# Redesigning a nanobody against a cyanobacterial methyltransferase

A cysteine on a helix, flanked by arginines and lying near a strand, marks the site considered here. The target was a type 12 methyltransferase from Cyanophyceae, possibly a single domain of it, and the binder was a nanobody. All structures and binding effects were model predictions, and experiments might show otherwise.

Target sequence: MLEANGLASWFKEEQQKTENWYLASSNPYQQSGWGSTPARWRCVREVILTAVNKNGSFLDVGCANGLLLESLIQWASEQKIQLIPYGIDISSRLIELACQRLPDFTNNFAIANALYWRSTTQYDFIHTLLEYVPSQLHSDYIQQLFNTVKQGGRLIISSYSNRSRQQQTFDVVQYLKQLGYPVAGNASTQEEDGWILTRVAWIEKR

Starting nanobody: QVQLQESGGGLVQAGGSLRLSCAASGSVTADDIMGWYRQAPGKQREFVAISFLGIRSYAGSVKGRFTISRDNAKNTVYLQMNSLEPEDTAVYYCNVITERGSYWGQGTQVTVSA

The two are predicted to dock like this:
């Protein structure tokens, strides 16, 4: 485990970078970490719903401006699945935007560091990306979130690429298997030439 | 309004192939999202594949075995299913997402025998 001083500095620096990126524009797709059209946004992110197999609560850990949560709720409802959104993010500014976006669910959002946040509530679905915490803490992070999943629920882990920076997705399926988790499923989105835009994997709590 | 008609289902032995087709009529354009879902008995409907322009998404259980393709001149989406396994047995549904809403076909049965 990192020393508390070095870990706090790491999160402070990452928070500042994230806020600078997300808040540089009024475009909600940039604020969510993706500067693309609504149609492309859907094709690239709807793949996350492959893990969603029932009505239930959906916690997005690192929810930013809430665009992904709003989108998943809407897309799920088109498939007659009702999701109740919950979100946490370290940035108070982004949580404020998420509450404005989803005003009926203001009490379901919290300002928190994902690594230290603990909930008395368990969730049917928890979604996150591993990049929100330092890489040496990924195994502990996964276990902490999995403990917060309801029986019969799922921990969903995504990895997004950044093609302009030649940053391919992280192989979440392989990583979870290496840690000893039985991967319940996965899905991906790719461009015509095989570049992977999104990988999603999930583990199920029995 | 959009109407969808699936075809190409049937009975096939494990290891075999099938090609599903879905013809869309009504207000469907090249910019609409088209895809395939499936539902096995006693299970929820699950995602199989989506096509939007040059972008394609697949469930991991079918990636590498199934290929989605699209003929915009005919408003038709296809699912080429190779290396079929008994676990692929399901009713396969075509889906089209437009600005007006999401539309579903009536489904076509695929049965894969051991």
């Amino acid at each position: 485990m990192l020393e508390a001083n070095g870990l706090a500095s790491w999160f402070k620096e990452e928070q500042q970078k994230t806020e600078n990126w997300y808040l540089a524009s009024s475009n909600p797709y940039q604020q969510s970490g993706w500067g693309s059209t609504p149609a492309r946004w859907r094709c690239v992110r709807e793949v996350i719903l492959t893990a969603v197999n029932k009505n239930g609560s959906f916690l997005d850990v690192g929810c930013a401006n809430g665009l992904l949560l709003e989108s998943l709720i809407q897309w799920a409802s088109e498939q007659k699945i009702q999701l109740i959104p919950y979100g946490i993010d370290i940035s108070s500014r982004l949580i404020e935007l998420a509450c404005q976006r989803l005003p009926d669910f203001t009490n379901n959002f919290a300002i928190a560091n994902a690594l230290y946040w603990r909930s008395t509530t368990q969730y049917d679905f928890i979604h996150t990306l591993l990049e929100y915490v330092p890489s040496q803490l990924h195994s502990d992070y996964i276990q902490q979130l999995f403990n917060t999943v309801k029986q019969g629920g799922r921990l969903i882990i995504s990895s997004y690429s950044n093609r302009s920076r030649q940053q391919q997705t992280f192989d979440v399926v392989q990583y979870l298997k290496q840690l000893g988790y039985p991967v319940a499923g996965n899905a991906s989105t790719q461009e015509e030439d095989g570049w992977i835009l999104t990988r999603v994997a999930w583990i199920e709590k029995r | 309004q959009v109407q969808l008609q699936e075809s190409g289902g049937g009975l096939v032995q494990a290891g075999g192939s099938l090609r599903l087709s879905c013809a869309a009529s009504g207000s469907v354009t090249a910019d609409d999202i088209m895809g395939w879902y499936r539902q096995a008995p006693g299970k929820q409907r699950e995602f199989v594949a989506i096509s939007f322009l040059g972008i394609r998404s697949y469930a991991g259980s079918v990636k590498g075995r199934f290929t989605i393709s699209r003929d915009n001149a005919k408003n038709t989406v296809y699912l080429q299913m190779n290396s079929l396994e008994p676990e692929d047995t399901a009713v396969y549904y075509c889906n089209v997402i437009t600005e007006r809403g999401s539309y579903w076909g009536q489904g076509t049965q695929v049965t894969v025998s051991a």

Residues are numbered sequentially along each chain, not by an antibody scheme. The nanobody's CDR2 initially lay against the target's Cys43 and made backbone hydrogen bonds with Asn186, Ser188, Gln190 and Glu192. Each round altered the best nanobody so far, called the parent, and was compared with it.

## Round 1: S57T

The binder's Ser57, in CDR2, touched and hydrogen-bonded to the target's Thr189. S57T was predicted to weaken binding greatly, and the parent stood. No reliable complex emerged. Threonine keeps the hydroxyl, so its added methyl group may have crowded a tight space.

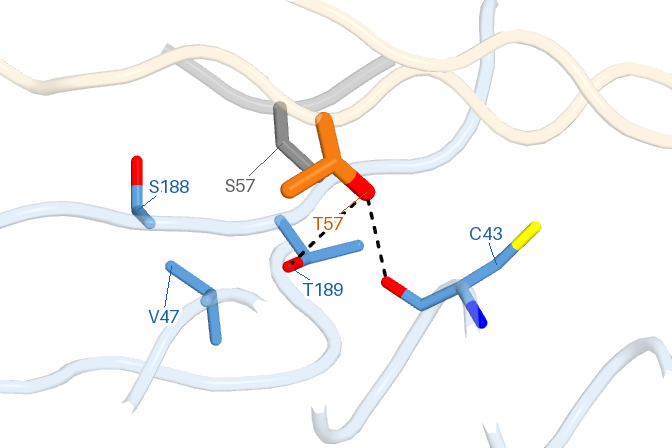
S57T near the target's Cys43, Val47, Ser188 and Thr189, with the old side chain gray, the new one orange and target residues blue. Only one of the repeated predictions is pictured each time, with dashes for its possible hydrogen bonds; the text follows the consensus of the predictions, so the two can differ.

## Round 2: F52W and I97L

The binder's Phe52, in CDR2, rested on the target's Ala39, Arg40 and Cys43, while Ile97, in CDR3, met Arg42. With F52W and I97L, predicted recognition deteriorated sharply, and both were discarded. The variant could not be placed with confidence. The larger ring, the shifted branch or both might have spoiled the fit.

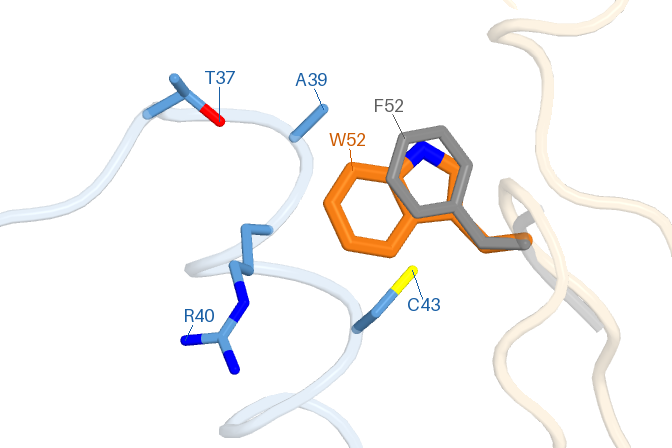
F52W, laid onto the parent's pose, with the target's Thr37, Ala39, Arg40 and Cys43.

## Round 3: Y58F

The binder's Tyr58, in CDR2, formed a backbone hydrogen bond with the target's Ser188. For Y58F, the model expected binding to rise substantially, and this variant became the parent. Phe58 kept the same bond, so the contacts did not explain why removing the hydroxyl helped.

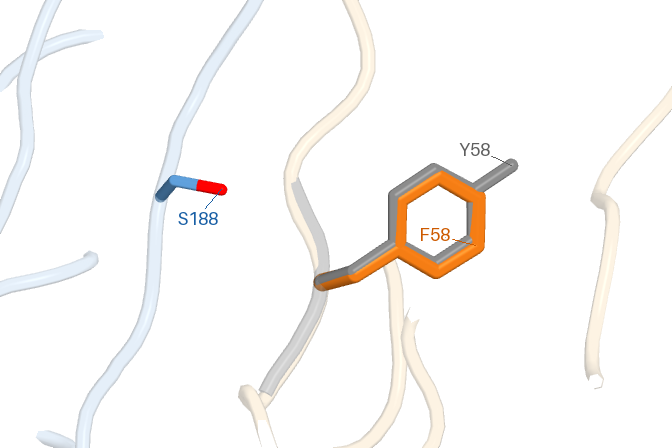
Y58F beside the target's Ser188.

## Round 4: G54R and I97T

The binder's Gly54, in CDR2, bonded backbone to backbone with the target's Glu192, and Ile97 touched Arg42. The G54R/I97T variant was predicted to lose affinity and was set aside.

Arg54 kept the backbone bond, both it and the binder's Arg56 gained packing and salt bridges with Glu192, and Thr97 still met Arg42. Losing glycine's flexibility or isoleucine's hydrophobic bulk may have outweighed the new charge pairs.

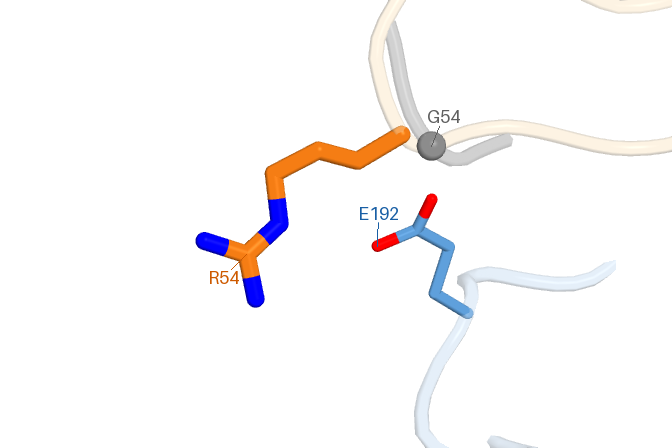
G54R beside the target's Glu192.

## Round 5: F52V

Valine replaced the binder's Phe52 ring, which covered the target's Ala39, Arg40 and Cys43. F52V severely weakened predicted binding, leaving the parent in place. No dependable pose was found, perhaps because a short, branched side chain fitted the helix poorly.

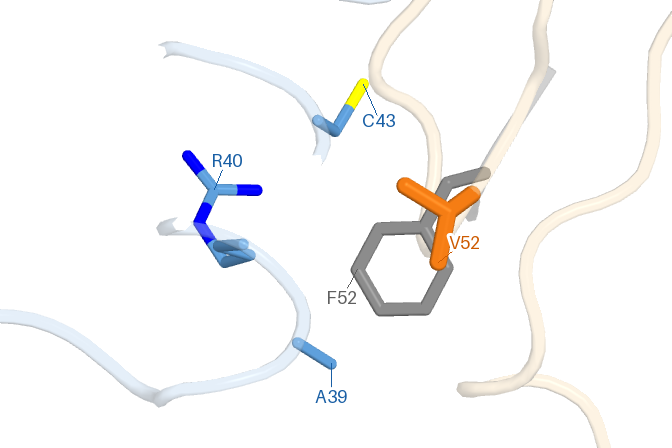
F52V with the target's Ala39, Arg40 and Cys43.

## Round 6: I55F and I97S

The binder's Ile55, in CDR2, nestled against the target's Arg40, Cys43 and Leu197, and Ile97 against Arg42. Once I55F and I97S were made, modelled recognition deteriorated greatly, and neither was kept. The binding geometry became uncertain. Crowding at 55 and lost packing at 97 were both plausible causes.

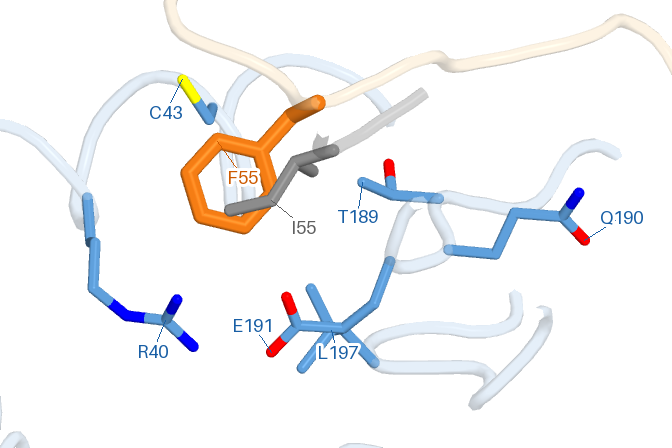
I55F among the target's Arg40, Cys43, Thr189, Gln190, Glu191 and Leu197.

## Round 7: I97Y

Tyrosine took the place of the binder's Ile97, which leaned on the target's Arg42. The model expected binding to fall steeply, so the parent remained. It produced no convincing complex, suggesting that a broad, rigid ring was hard to accommodate there.

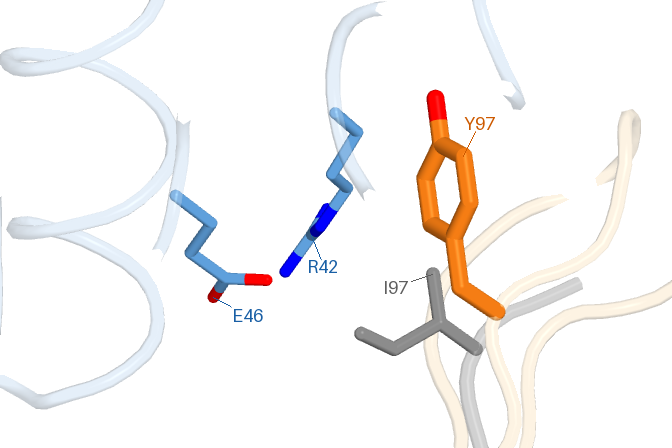
I97Y near the target's Arg42 and Glu46.

## Round 8: S57M and I97E

The binder's Ser57 hydrogen-bonded to the target's Thr189, and Ile97 contacted Arg42. The S57M/I97E variant was predicted to lose much affinity and was dropped. Its pose was unresolved. Methionine may have been too large, or glutamate may have been repelled by the target's nearby Glu46.

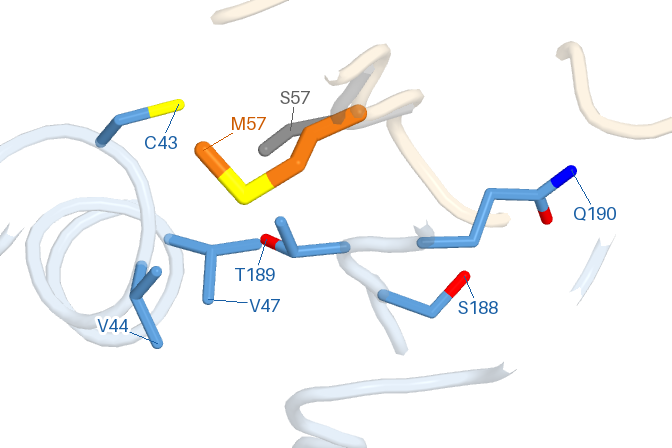
S57M, laid onto the parent's pose, with the target's Cys43, Val44, Val47, Ser188, Thr189 and Gln190.

## Round 9: R56M

The binder's Arg56, in CDR2, made a backbone hydrogen bond with the target's Gln190. R56M markedly weakened computed binding and was not retained.

Met56 preserved that bond and touched the target's Glu192, while the binder's Trp104 reached Gln79. However, the binder's Ile50 lost Cys43, and its Phe52 lost Arg40. Removing a positive charge near the target's Glu191 and Glu192 may have unsettled the loop.

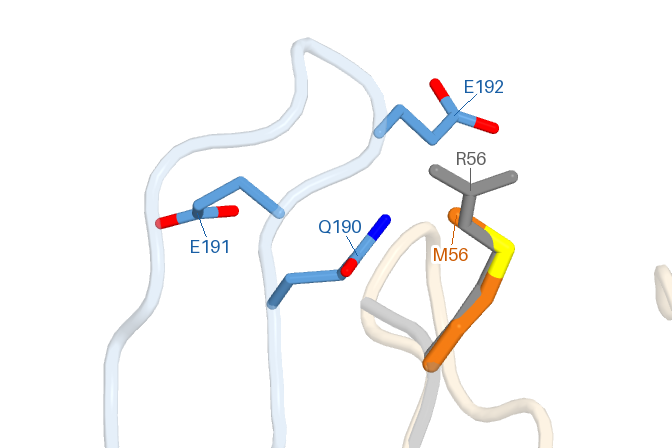
R56M beside the target's Gln190, Glu191 and Glu192.

## Round 10: F52G

Glycine removed the binder's Phe52 side chain from the target's Ala39, Arg40 and Cys43. With F52G, predicted recognition deteriorated, and the parent was kept.

Gly52 only grazed Cys43. The binder's Ile33 moved from Arg42 to Cys43, Ile50 lost Cys43, and Leu53 gained contact with Ala39 and a backbone hydrogen bond to Arg40. This rearrangement may have partly compensated for the missing ring, explaining why glycine cost less than valine.

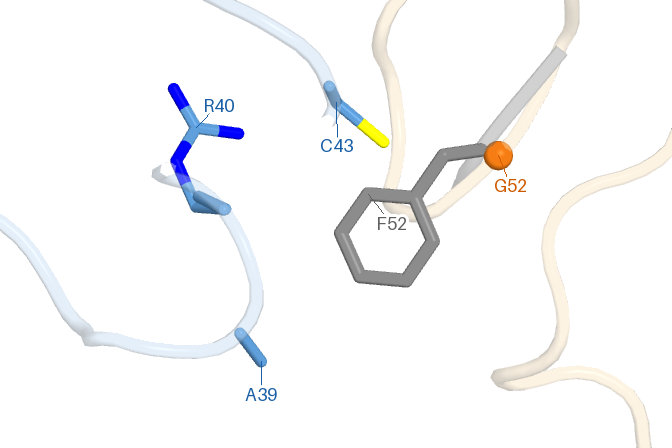
F52G with the target's Ala39, Arg40 and Cys43.

## Round 11: A59W

The binder's Ala59, in CDR2, lightly brushed the target's Thr50, Asn186 and Ala187. For A59W, the model expected binding to fall sharply, and the parent stayed. No trustworthy pose resulted. Alanine's sparse contacts probably did not signal a cavity large enough for tryptophan.

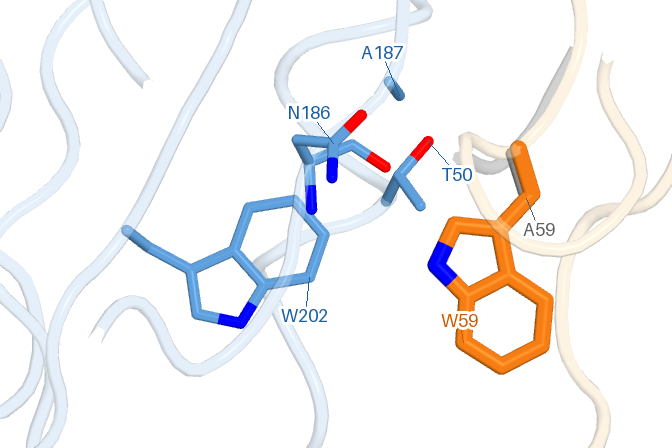
A59W near the target's Thr50, Asn186, Ala187 and Trp202.

## Round 12: F52W and F58I

The binder's Phe52 lay on the target's Ala39, Arg40 and Cys43, and Phe58 shared a backbone bond with Ser188. The F52W/F58I variant suffered a large loss of predicted affinity and was discarded.

Both new residues preserved those contacts. The binder's Ser57 gained a hydrogen bond to the Cys43 backbone, while Lys63 lost one to the target's Gln190. These small shifts did not clearly explain the loss or implicate either substitution.

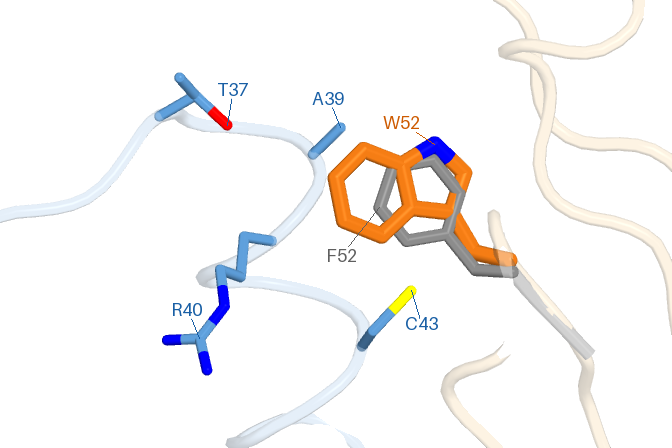
F52W with the target's Thr37, Ala39, Arg40 and Cys43.

## Round 13: S57A and I97R

The binder's Ser57 hydrogen-bonded to the target's Thr189, and Ile97 rested on Arg42. Together, S57A and I97R improved predicted binding, and both passed into the new parent.

Ala57 still touched Thr189, without the hydrogen bond. Arg97 lay against Arg42 despite their like charges and formed a salt bridge with the target's Glu46. That bridge, an easier fit at 57, or both could have accounted for the gain.

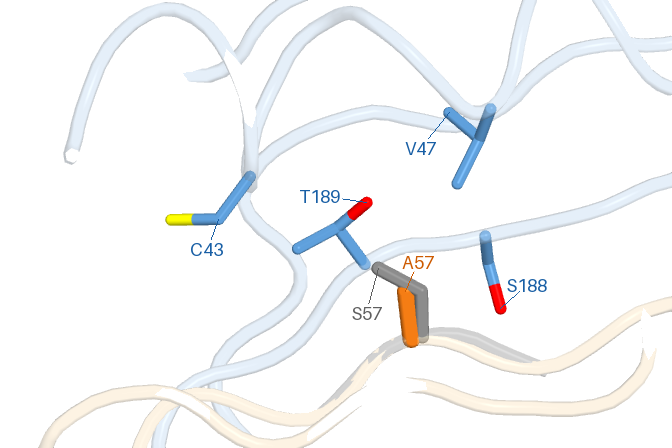
S57A near the target's Cys43, Val47, Ser188 and Thr189.

## Round 14: F52Y and A57G

The binder's Phe52 covered the target's Ala39, Arg40 and Cys43, and Ala57 touched Thr189. When F52Y and A57G were made, modelled recognition improved, and this variant became the parent.

Tyr52 retained the same helix contacts, while Gly57 only skimmed the target's Ser188 and Thr189. Glycine may have let the backbones settle together, or tyrosine's hydroxyl may have suited the polar surroundings; their contributions were not separated.

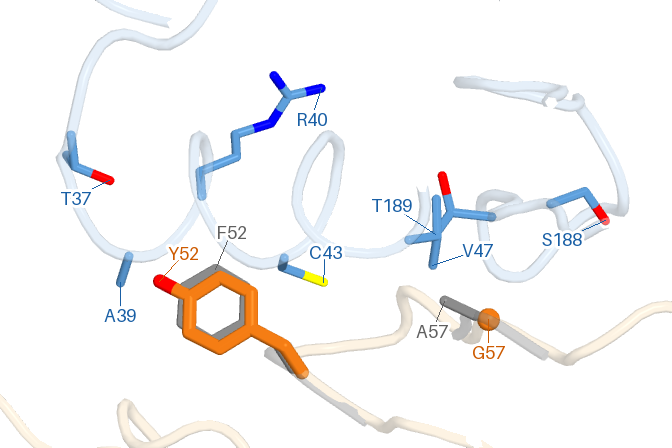
F52Y and A57G with the target's Thr37, Ala39, Arg40, Cys43, Val47, Ser188 and Thr189.

## Round 15: Y52P

Proline replaced the binder's Tyr52, which spanned the target's Ala39, Arg40 and Cys43. The model expected binding to fall greatly, so tyrosine stayed.

Pro52 reached only Cys43, although the binder's Arg97 gained a salt bridge with the target's Glu78. Proline probably sacrificed helix coverage while also restricting the backbone.

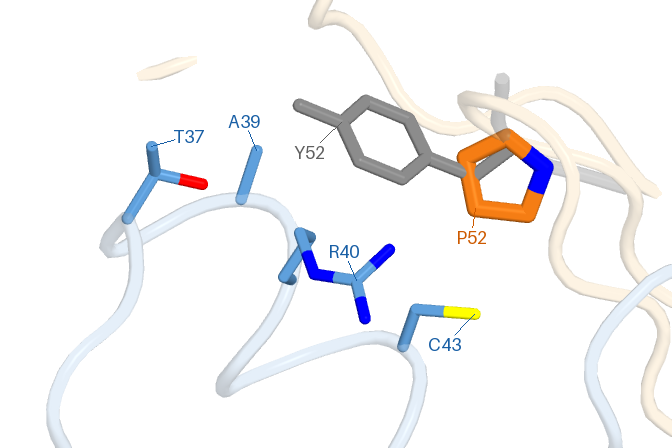
Y52P with the target's Thr37, Ala39, Arg40 and Cys43.

## Round 16: Y52V and G57Y

The binder's Tyr52 lay across the target's Ala39, Arg40 and Cys43, while Gly57 hardly met Ser188 and Thr189. The Y52V/G57Y variant was predicted to lose much affinity, and the parent held. No credible complex formed. Valine had already fared badly at 52, and tyrosine may also have overfilled position 57.

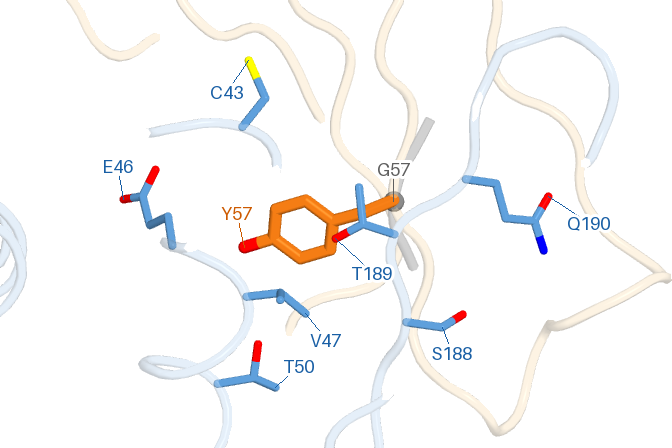
G57Y among the target's Cys43, Glu46, Val47, Thr50, Ser188, Thr189 and Gln190.

## The final design and what the target favored

The best design came from round 14 and carried F52Y, S57G, Y58F and I97R. Its interface was modelled with confidence, and its predicted binding far exceeded that of the start.

Final nanobody: QVQLQESGGGLVQAGGSLRLSCAASGSVTADDIMGWYRQAPGKQREFVAISYLGIRGFAGSVKGRFTISRDNAKNTVYLQMNSLEPEDTAVYYCNVRTERGSYWGQGTQVTVSA

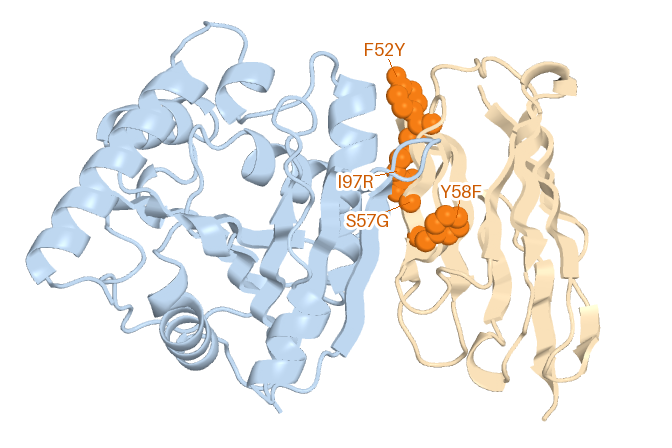
The final complex, with the target pale blue, the binder pale orange and side chains that differ from the start as orange spheres.

The predictions favored a binder that enclosed the target's Cys43 with Ile33, Ile50, Ile55 and a single aromatic ring, tyrosine or phenylalanine, at 52. They also favored backbone pairing of binder positions 54, 56, 58 and 60 with the target's Glu192, Gln190, Ser188 and Asn186. Along that stretch, the best design had glycine at 54 and 57, arginine at 56, alanine at 59 and phenylalanine at 58, the only isolated improvement.

Arg97, paired with the target's Glu46, was favored together with a small residue at 57. Framework residues completed the interface: the binder's Tyr37 met Gln79, Phe47 met Val47 and Thr50, and Lys63 bonded to Ser188.

The predictions argued against valine, proline or glycine at 52, methionine at 56, anything larger than serine at 57, tryptophan at 59 and tyrosine at 97. Tryptophan at 52 also fared poorly, though only in combinations. New salt bridges alone did not ensure a predicted gain; the favored designs kept both the helix covered and the backbones paired.